Client: My target is the tRNA threonylcarbamoyladenosine biosynthesis protein TsaE from Campylobacterales.

Target sequence: MIEKKEIIASVNELNLVSEYLYEILDKNCIIFLNGNLASGKTTLVSHIVGSLSLDSSVTSPTFTIQHLYGDNLYHYDLYRIETSDIFSLGIIEEFDKEGWHFIEWGGDTLERFLKSVDYTVVKIDIEPHLHERKYIIEKVS

Starting minibinder sequence: SEEEARRRVEEERAEFVELQSAQGMSAERIAETLGIFEEEFGDDPSLLARAIARQGEIVLKRLRARAAAQ

Predicted starting complex, target first:
Amino acid sequence: MIEKKEIIASVNELNLVSEYLYEILDKNCIIFLNGNLASGKTTLVSHIVGSLSLDSSVTSPTFTIQHLYGDNLYHYDLYRIETSDIFSLGIIEEFDKEGWHFIEWGGDTLERFLKSVDYTVVKIDIEPHLHERKYIIEKVS
Amino acid sequence: SEEEARRRVEEERAEFVELQSAQGMSAERIAETLGIFEEEFGDDPSLLARAIARQGEIVLKRLRARAAAQ
């Protein structure tokens, strides 16, 4: 059963989005951040990191597109990574590590694969809404 | 050659089905997973075979871990 939540928030109201996420996110899950360039994907992650008082990121020595905040918040920017490389470079094995895995530019193929093999997946679509943004949050598996 | 790569695809598909079924993955999920790879990589049989093999290992690891936790 799929539930959707829509939240309209300015950048100064991102706590509305983050507080809802804290209620619904499992201890271990994959979060797809979708939206056009400059839509606020990275800003949302930065807000969450700050809201939770996590340490500055540590770049993975193996995967420079992976950043770890604290012990268990992972952030991936796959913009420059081909879909074939996502499936061949061992990035997907990182998703088995405990915590929250925020993925920018993950794409449909990766999302559908993770769903097909029963990862816990949440999708956040970020759209313009007047002078604010609309956050469409959906547990997709 | 393309013929060899297509043979490898058939071999990797059969192994994926056999191993994942043995670990309890439903036929529907198996077909869905293989269909995703065919849709994305079907024009490159070498890549398709590698994707099935690589992700088969990952899926098998997850299925075994879930079984052990129960």

Consultant: All the structures and binding changes we discuss are computed predictions, not laboratory measurements.

Client: Does Q55K make this a better or a worse binder?

Consultant: A far worse one, by prediction. The binder's Gln55, on helix 3, rests against the target's Phe87 and Phe113 and hydrogen-bonds to the Phe87 backbone. With lysine, no reliable binding arrangement emerges, perhaps because burying a charge beside those rings is costly. The starting design remains the current lead.

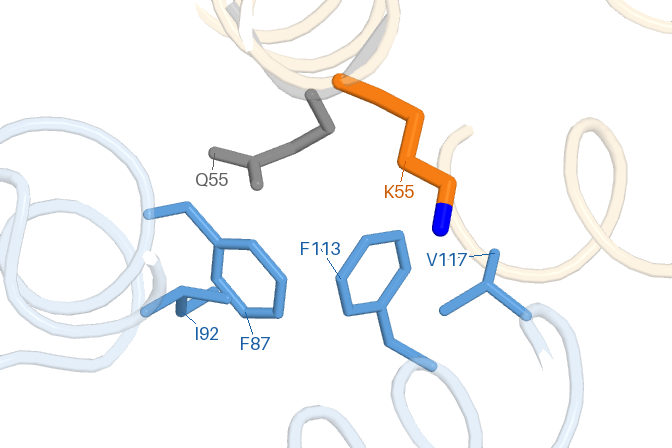
Q55K overlaid on the starting pose, with the old side chain gray, the new one orange, and target residues Phe87, Ile92, Phe113 and Val117 blue. In every panel, a dashed line is a polar contact in that particular model; the text goes by what most predictions agree on, which may be fewer bonds.

Client: Is the F37L mutant worth synthesizing if I want tighter binding?

Consultant: Likely yes, as it is predicted to bind better. On helix 2, leucine touches the target's Phe87 and Phe113, as phenylalanine did. The binder's Thr33 now reaches target Val117, and target Phe113 trades contact with binder Val59 for binder Ile36. A smaller hydrophobic side chain may let the helix settle closer. F37L is carried forward.

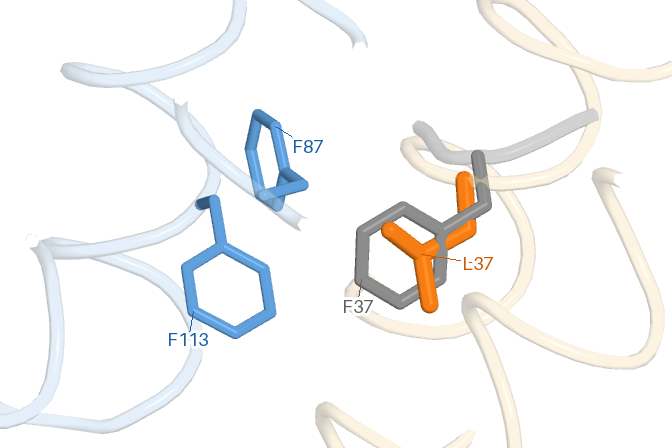
F37L beside the target's Phe87 and Phe113.

Client: What is the expected affinity change for T33K?

Consultant: A predicted decrease, so the binder keeps Thr33. This helix 2 threonine lies against the target's Phe113 and Val117 and hydrogen-bonds to its Ser116. Lysine bonds to the Ser116 backbone but abandons both hydrophobic partners, which probably hurts. Contacts shift elsewhere too, with gains along helix 3 but losses that include binder Arg29's salt bridge to target Asp118.

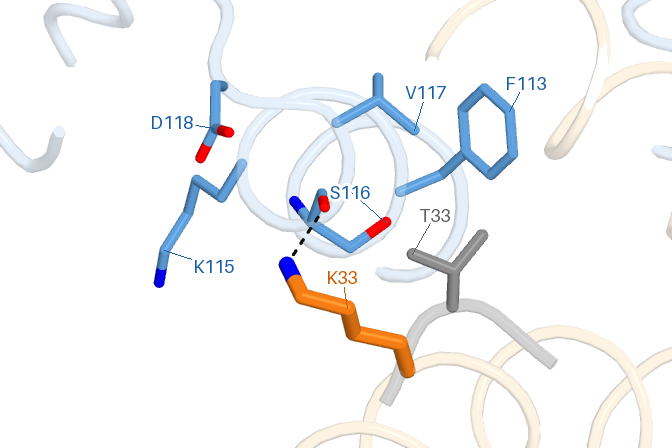
T33K with the target's Phe113, Ser116, Val117 and Asp118.

Client: Could you assess whether R62Q helps or harms binding?

Consultant: It is predicted to do great harm. The binder's Arg62, on helix 3, forms a salt bridge with the target's Asp96, hydrogen-bonds to its Asp118 backbone and leans on its Tyr119. Glutamine only grazes Asp96 and Tyr119, suggesting that this acidic patch needs arginine's charge and reach. Arg62 stays.

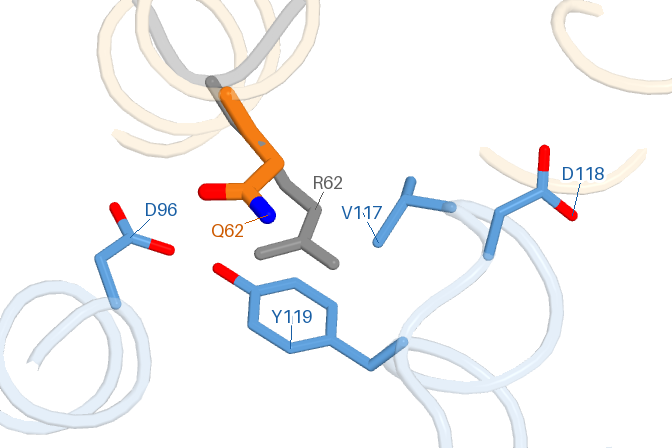
R62Q among the target's Asp96, Val117, Asp118 and Tyr119.

Client: Would I36D be worth making?

Consultant: No, it is expected to bind far worse. The binder's Ile36, on helix 2, sits against the target's Arg112 and Phe113, while the aspartate mutant cannot be placed with any certainty. Even with an arginine nearby, a short, charged side chain seems a poor substitute for that hydrophobic fit.

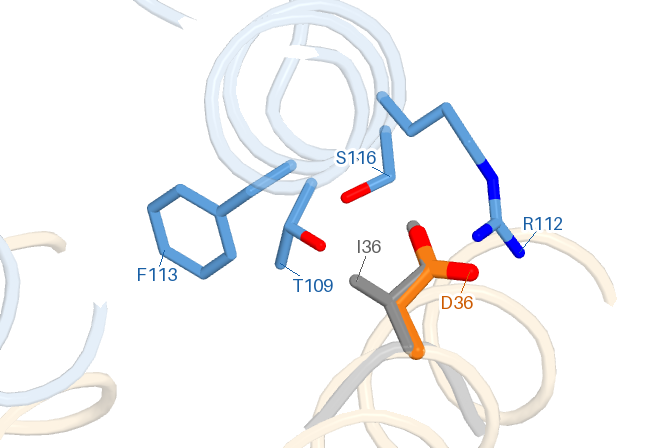
I36D overlaid on the current lead's pose, near the target's Thr109, Arg112, Phe113 and Ser116.

Client: How should affinity respond to Q55L?

Consultant: It is predicted to fall. Leucine preserves the binder's contact with target Phe87 and Phe113 but cannot make glutamine's hydrogen bond to the Phe87 backbone. That loss may matter in this design, or leucine's branched shape may fit awkwardly. The current lead keeps Gln55.

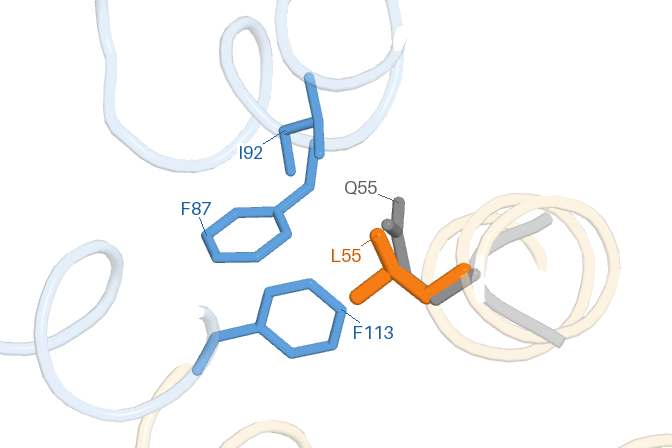
Q55L beside the target's Phe87, Ile92 and Phe113.

Client: Is the binder better or worse with R29K?

Consultant: Neither; modelled binding stays comparable. Arginine and lysine at this helix 2 position both form a salt bridge with the target's Asp118, so either positive group appears to serve. The mutation is not adopted.

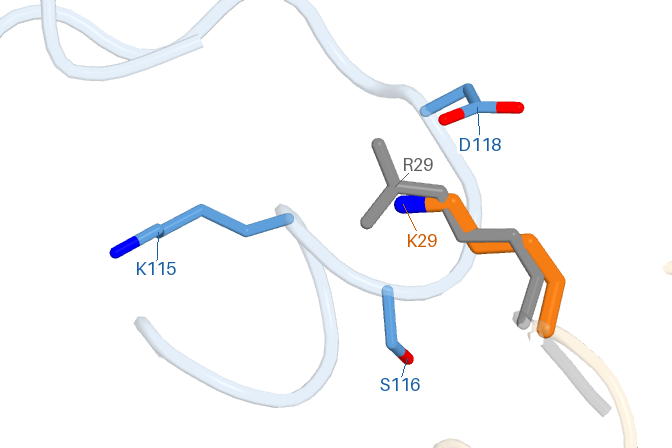
R29K near the target's Lys115, Ser116 and Asp118.

Client: Should I synthesize R66Y for tighter binding?

Consultant: No, the prediction is weaker binding. In the current lead, Arg66 on helix 3 only brushes the target's Asp118, and tyrosine finds no lasting partner. Such a faint contact explains little, though longer-range attraction to the aspartate may be lost. The binder retains Arg66.

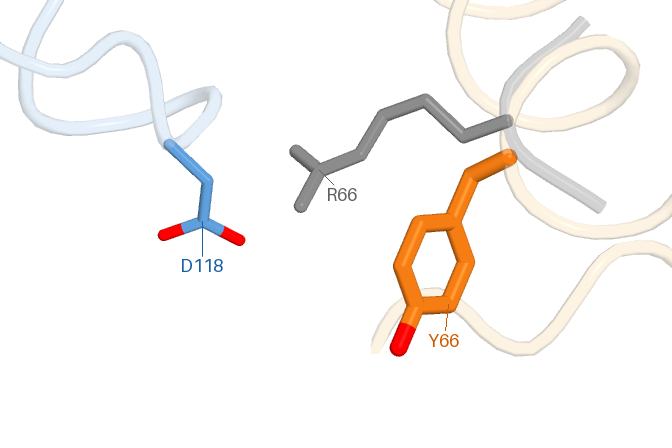
R66Y with the target's Asp118.

Client: What change in affinity do you expect from I36L?

Consultant: A large predicted decrease. Leucine touches the target's Arg112 and Phe113 just as isoleucine does, but the neighboring binder residue Leu37 loses contact with Phe113. Moving the side chain's branch point may disturb their shared packing. Taken with I36D, this suggests that the position needs isoleucine's shape as well as its hydrophobicity.

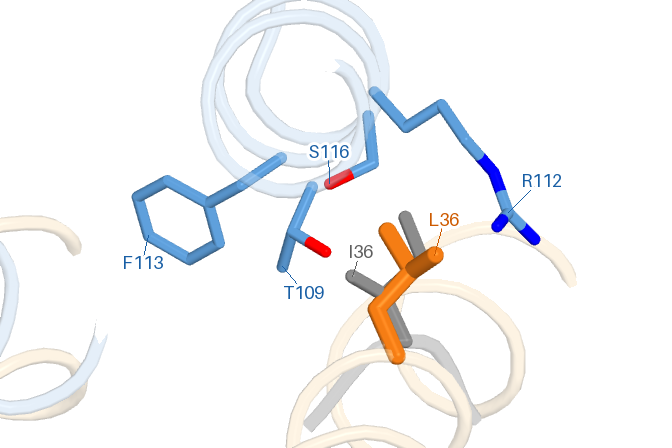
I36L among the target's Thr109, Arg112, Phe113 and Ser116.

Client: Does I58H give a better or a worse binder?

Consultant: A far better one, according to the prediction. The binder's Ile58, on helix 3, simply rests against target Glu93. Histidine keeps that contact, adds the target's Ile92, and hydrogen-bonds to its Asp96 and Tyr119. Binder Arg62 also gains a hydrogen bond to the backbone of target Val117. A ring that can both pack and hydrogen-bond seems well suited to this partly polar patch. I58H joins F37L in the current lead.

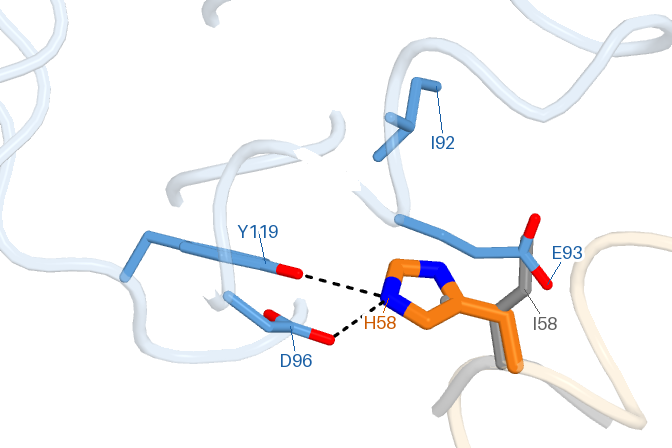
I58H with the target's Ile92, Glu93, Asp96 and Tyr119.

Client: Is A51I a mutant worth ordering?

Consultant: Likely yes, since computed binding improves. The binder's Ala51, on helix 3, has no consistent contact with the target, whereas isoleucine reaches its Phe87. Binder Gln55 stops packing against that residue but keeps its hydrogen bond to the backbone. The larger side chain plausibly covers hydrophobic surface that alanine cannot reach. A51I is carried forward too.

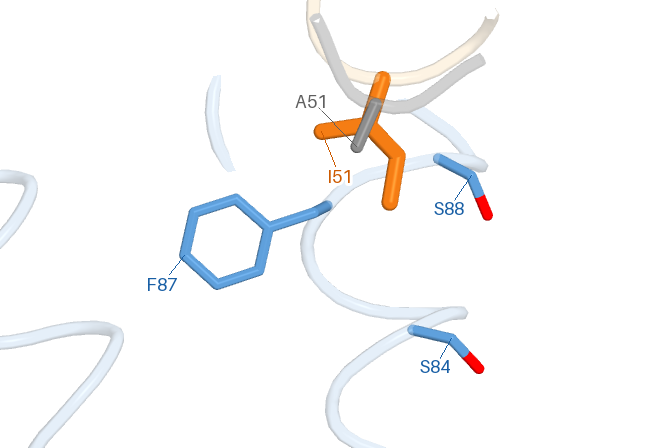
A51I near the target's Ser84, Phe87 and Ser88.

Client: What is the expected effect of Q55M on affinity?

Consultant: None to speak of is predicted. Methionine gives up the hydrogen bond to the target's Phe87 backbone and nestles against its Phe87, Ile92 and Phe113. Meanwhile, binder His58 loses touch with target Ile92, and binder Arg66 bonds to the backbone of target Asp118. These changes may balance out, or glutamine's bond may matter little in the current lead. Gln55 stays.

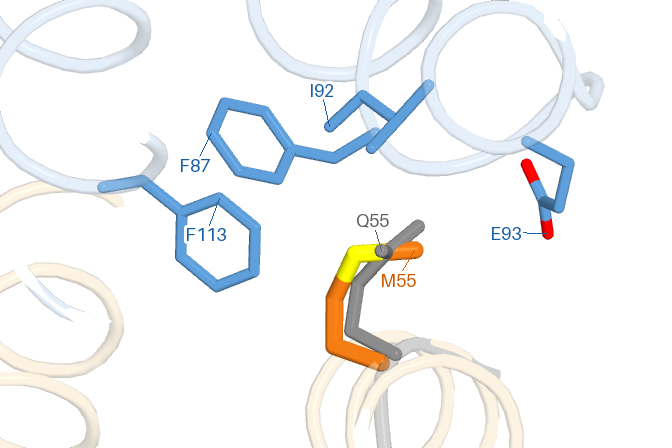
Q55M among the target's Phe87, Ile92, Glu93 and Phe113.

Client: Would T33I strengthen or weaken binding?

Consultant: Neither; it is predicted to be comparable, so the binder keeps Thr33. Isoleucine loses the hydrogen bond to target Ser116 but still touches that residue, along with Phe113 and Val117. Set beside T33K, this suggests that hydrophobic contact matters more here than the hydroxyl does.

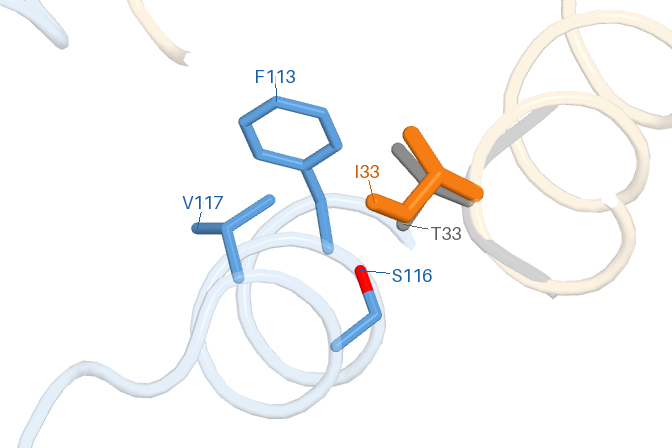
T33I beside the target's Phe113, Ser116 and Val117.

Client: Does V59D merit synthesis if affinity is my goal?

Consultant: Probably not; predicted binding looks unchanged. Aspartate at this helix 3 position touches the target's Val117 as valine does, although binder Thr33 loses its own contact with Val117. A charge beside a hydrophobic residue often carries a penalty, and the contacts don't explain why it is tolerated here. The binder keeps Val59.

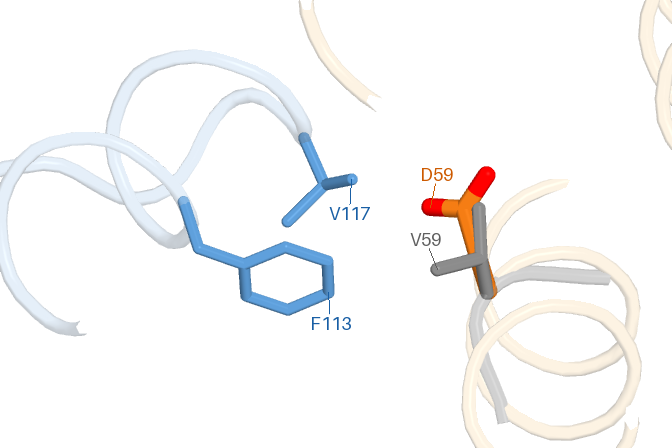
V59D with the target's Phe113 and Val117.

Client: What should E40K do to affinity?

Consultant: Very little, by prediction. The binder's Glu40, on helix 2, lies against the target's Thr83 and Thr109 and hydrogen-bonds to the latter. Lysine keeps the packing without the bond, and the current lead's salt bridge from Arg66 to target Asp118 also goes. Charge at position 40 appears unimportant, and the mutation is left out.

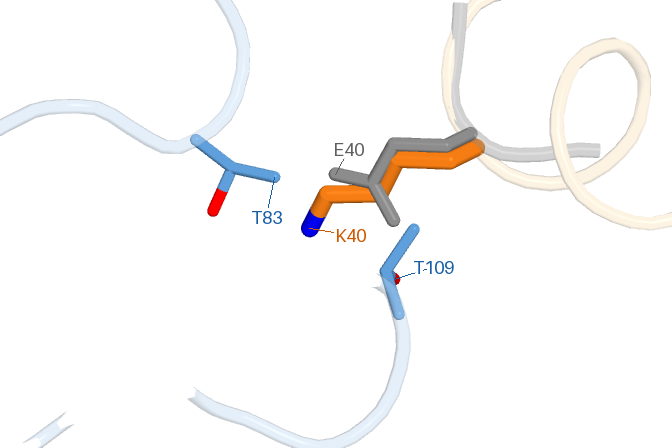
E40K near the target's Thr83 and Thr109.

Client: Can you assess whether Q23E makes the binder better or worse?

Consultant: Neither; computed binding is similar. This position is on the binder's helix 1, and neither glutamine nor glutamate makes sustained contact with the target, so the added charge presumably has little to act on. The current lead stands.

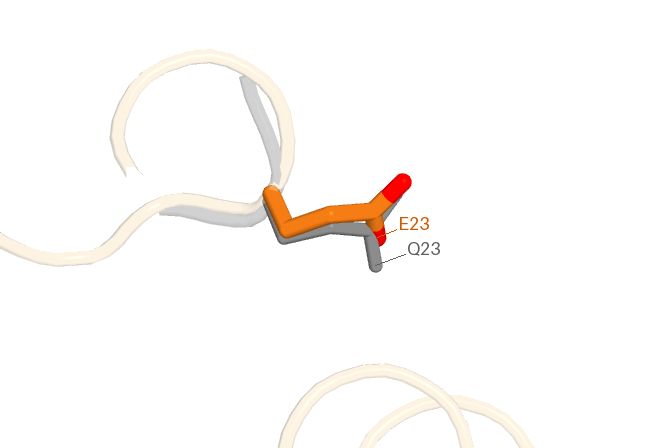
Q23E, with no target residue close enough to be drawn.

Client: Is there a case for synthesizing E40Q?

Consultant: Probably not, as binding is expected to stay level. Glutamine reproduces glutamate's contacts with the target's Thr83 and Thr109, hydrogen bond included. As with E40K, the negative charge seems dispensable, but removing it offers no advantage, so binder Glu40 stays.

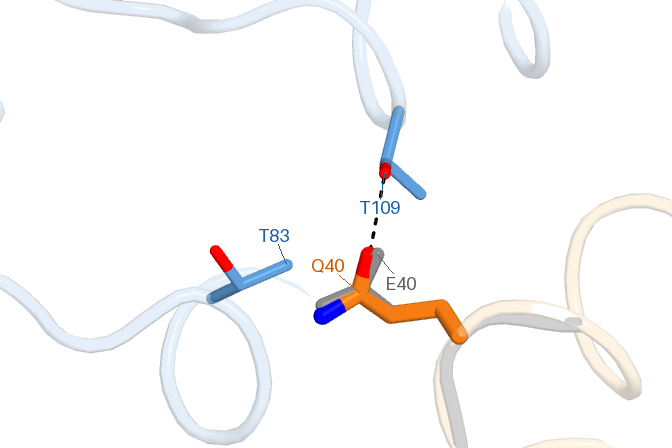
E40Q beside the target's Thr83 and Thr109.

Client: What affinity change is expected for A5E?

Consultant: No appreciable one is predicted. The binder's Ala5, on helix 1, does not engage the target in any steady way, and neither does glutamate in its place. The mutation is not kept.

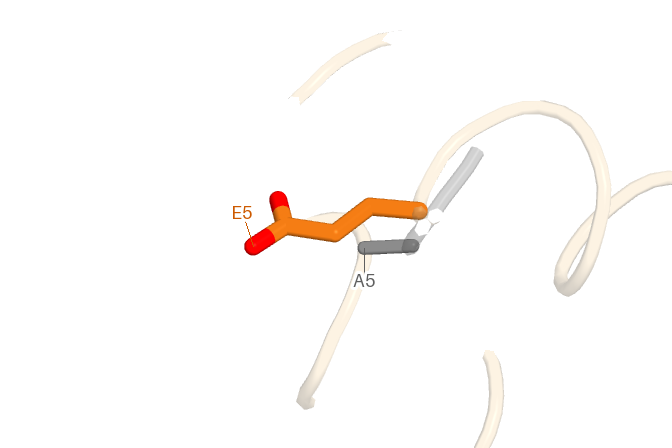
A5E, with no target residue near enough to show.

Client: Does Q55S leave me with a better or a worse binder?

Consultant: Neither; modelled binding is comparable, and Gln55 stays. Serine still touches target Phe113 but lacks the hydrogen bond to the Phe87 backbone, and binder Arg66 loses its salt bridge to target Asp118. Together with Q55M, this suggests that the current lead can spare glutamine's bond. The lysine and leucine mutants lack the binder's His58 and Ile51, so their losses may reflect that background as well as charge or shape.

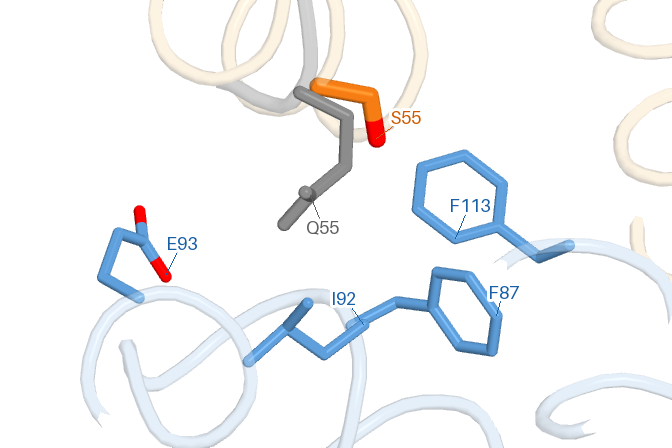
Q55S among the target's Phe87, Ile92, Glu93 and Phe113.

Client: Which design is best overall?

Consultant: The one combining F37L, A51I and I58H. It is predicted to bind far better than the start, and its interface is modelled with confidence.

Final sequence: SEEEARRRVEEERAEFVELQSAQGMSAERIAETLGILEEEFGDDPSLLARIIARQGEHVLKRLRARAAAQ

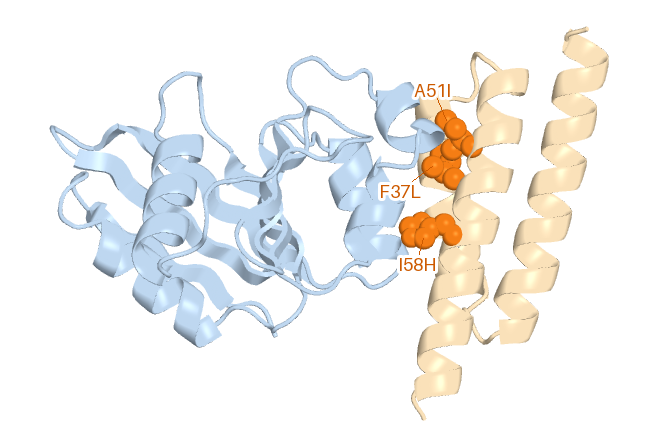
The whole final complex, with the target pale blue, the binder pale orange, and the side chains from F37L, A51I and I58H as orange spheres.

Client: So what does this target want from a binder?

Consultant: The predictions favor closely fitted hydrophobic side chains from helices 2 and 3 over the target's Phe87, Phe113 and Val117. On the binder, that means isoleucine at 36, leucine over phenylalanine at 37, isoleucine over alanine at 51, and threonine or isoleucine at 33. Glutamine, methionine and serine all serve at 55 in the final design.

Beside that patch, they favor hydrogen bonding and positive charge. The binder's His58 and Arg62 stand out, both engaging the target's Asp96 and Tyr119. Arginine or lysine at binder position 29 and arginine at 66 suit the target's Asp118.

They argue against lysine at binder positions 33 and 55, leucine at 55, aspartate or even leucine at 36, glutamine at 62 and tyrosine at 66. Positions 5, 23, 40 and 59 tolerate the mutations discussed, with no predicted gain in binding.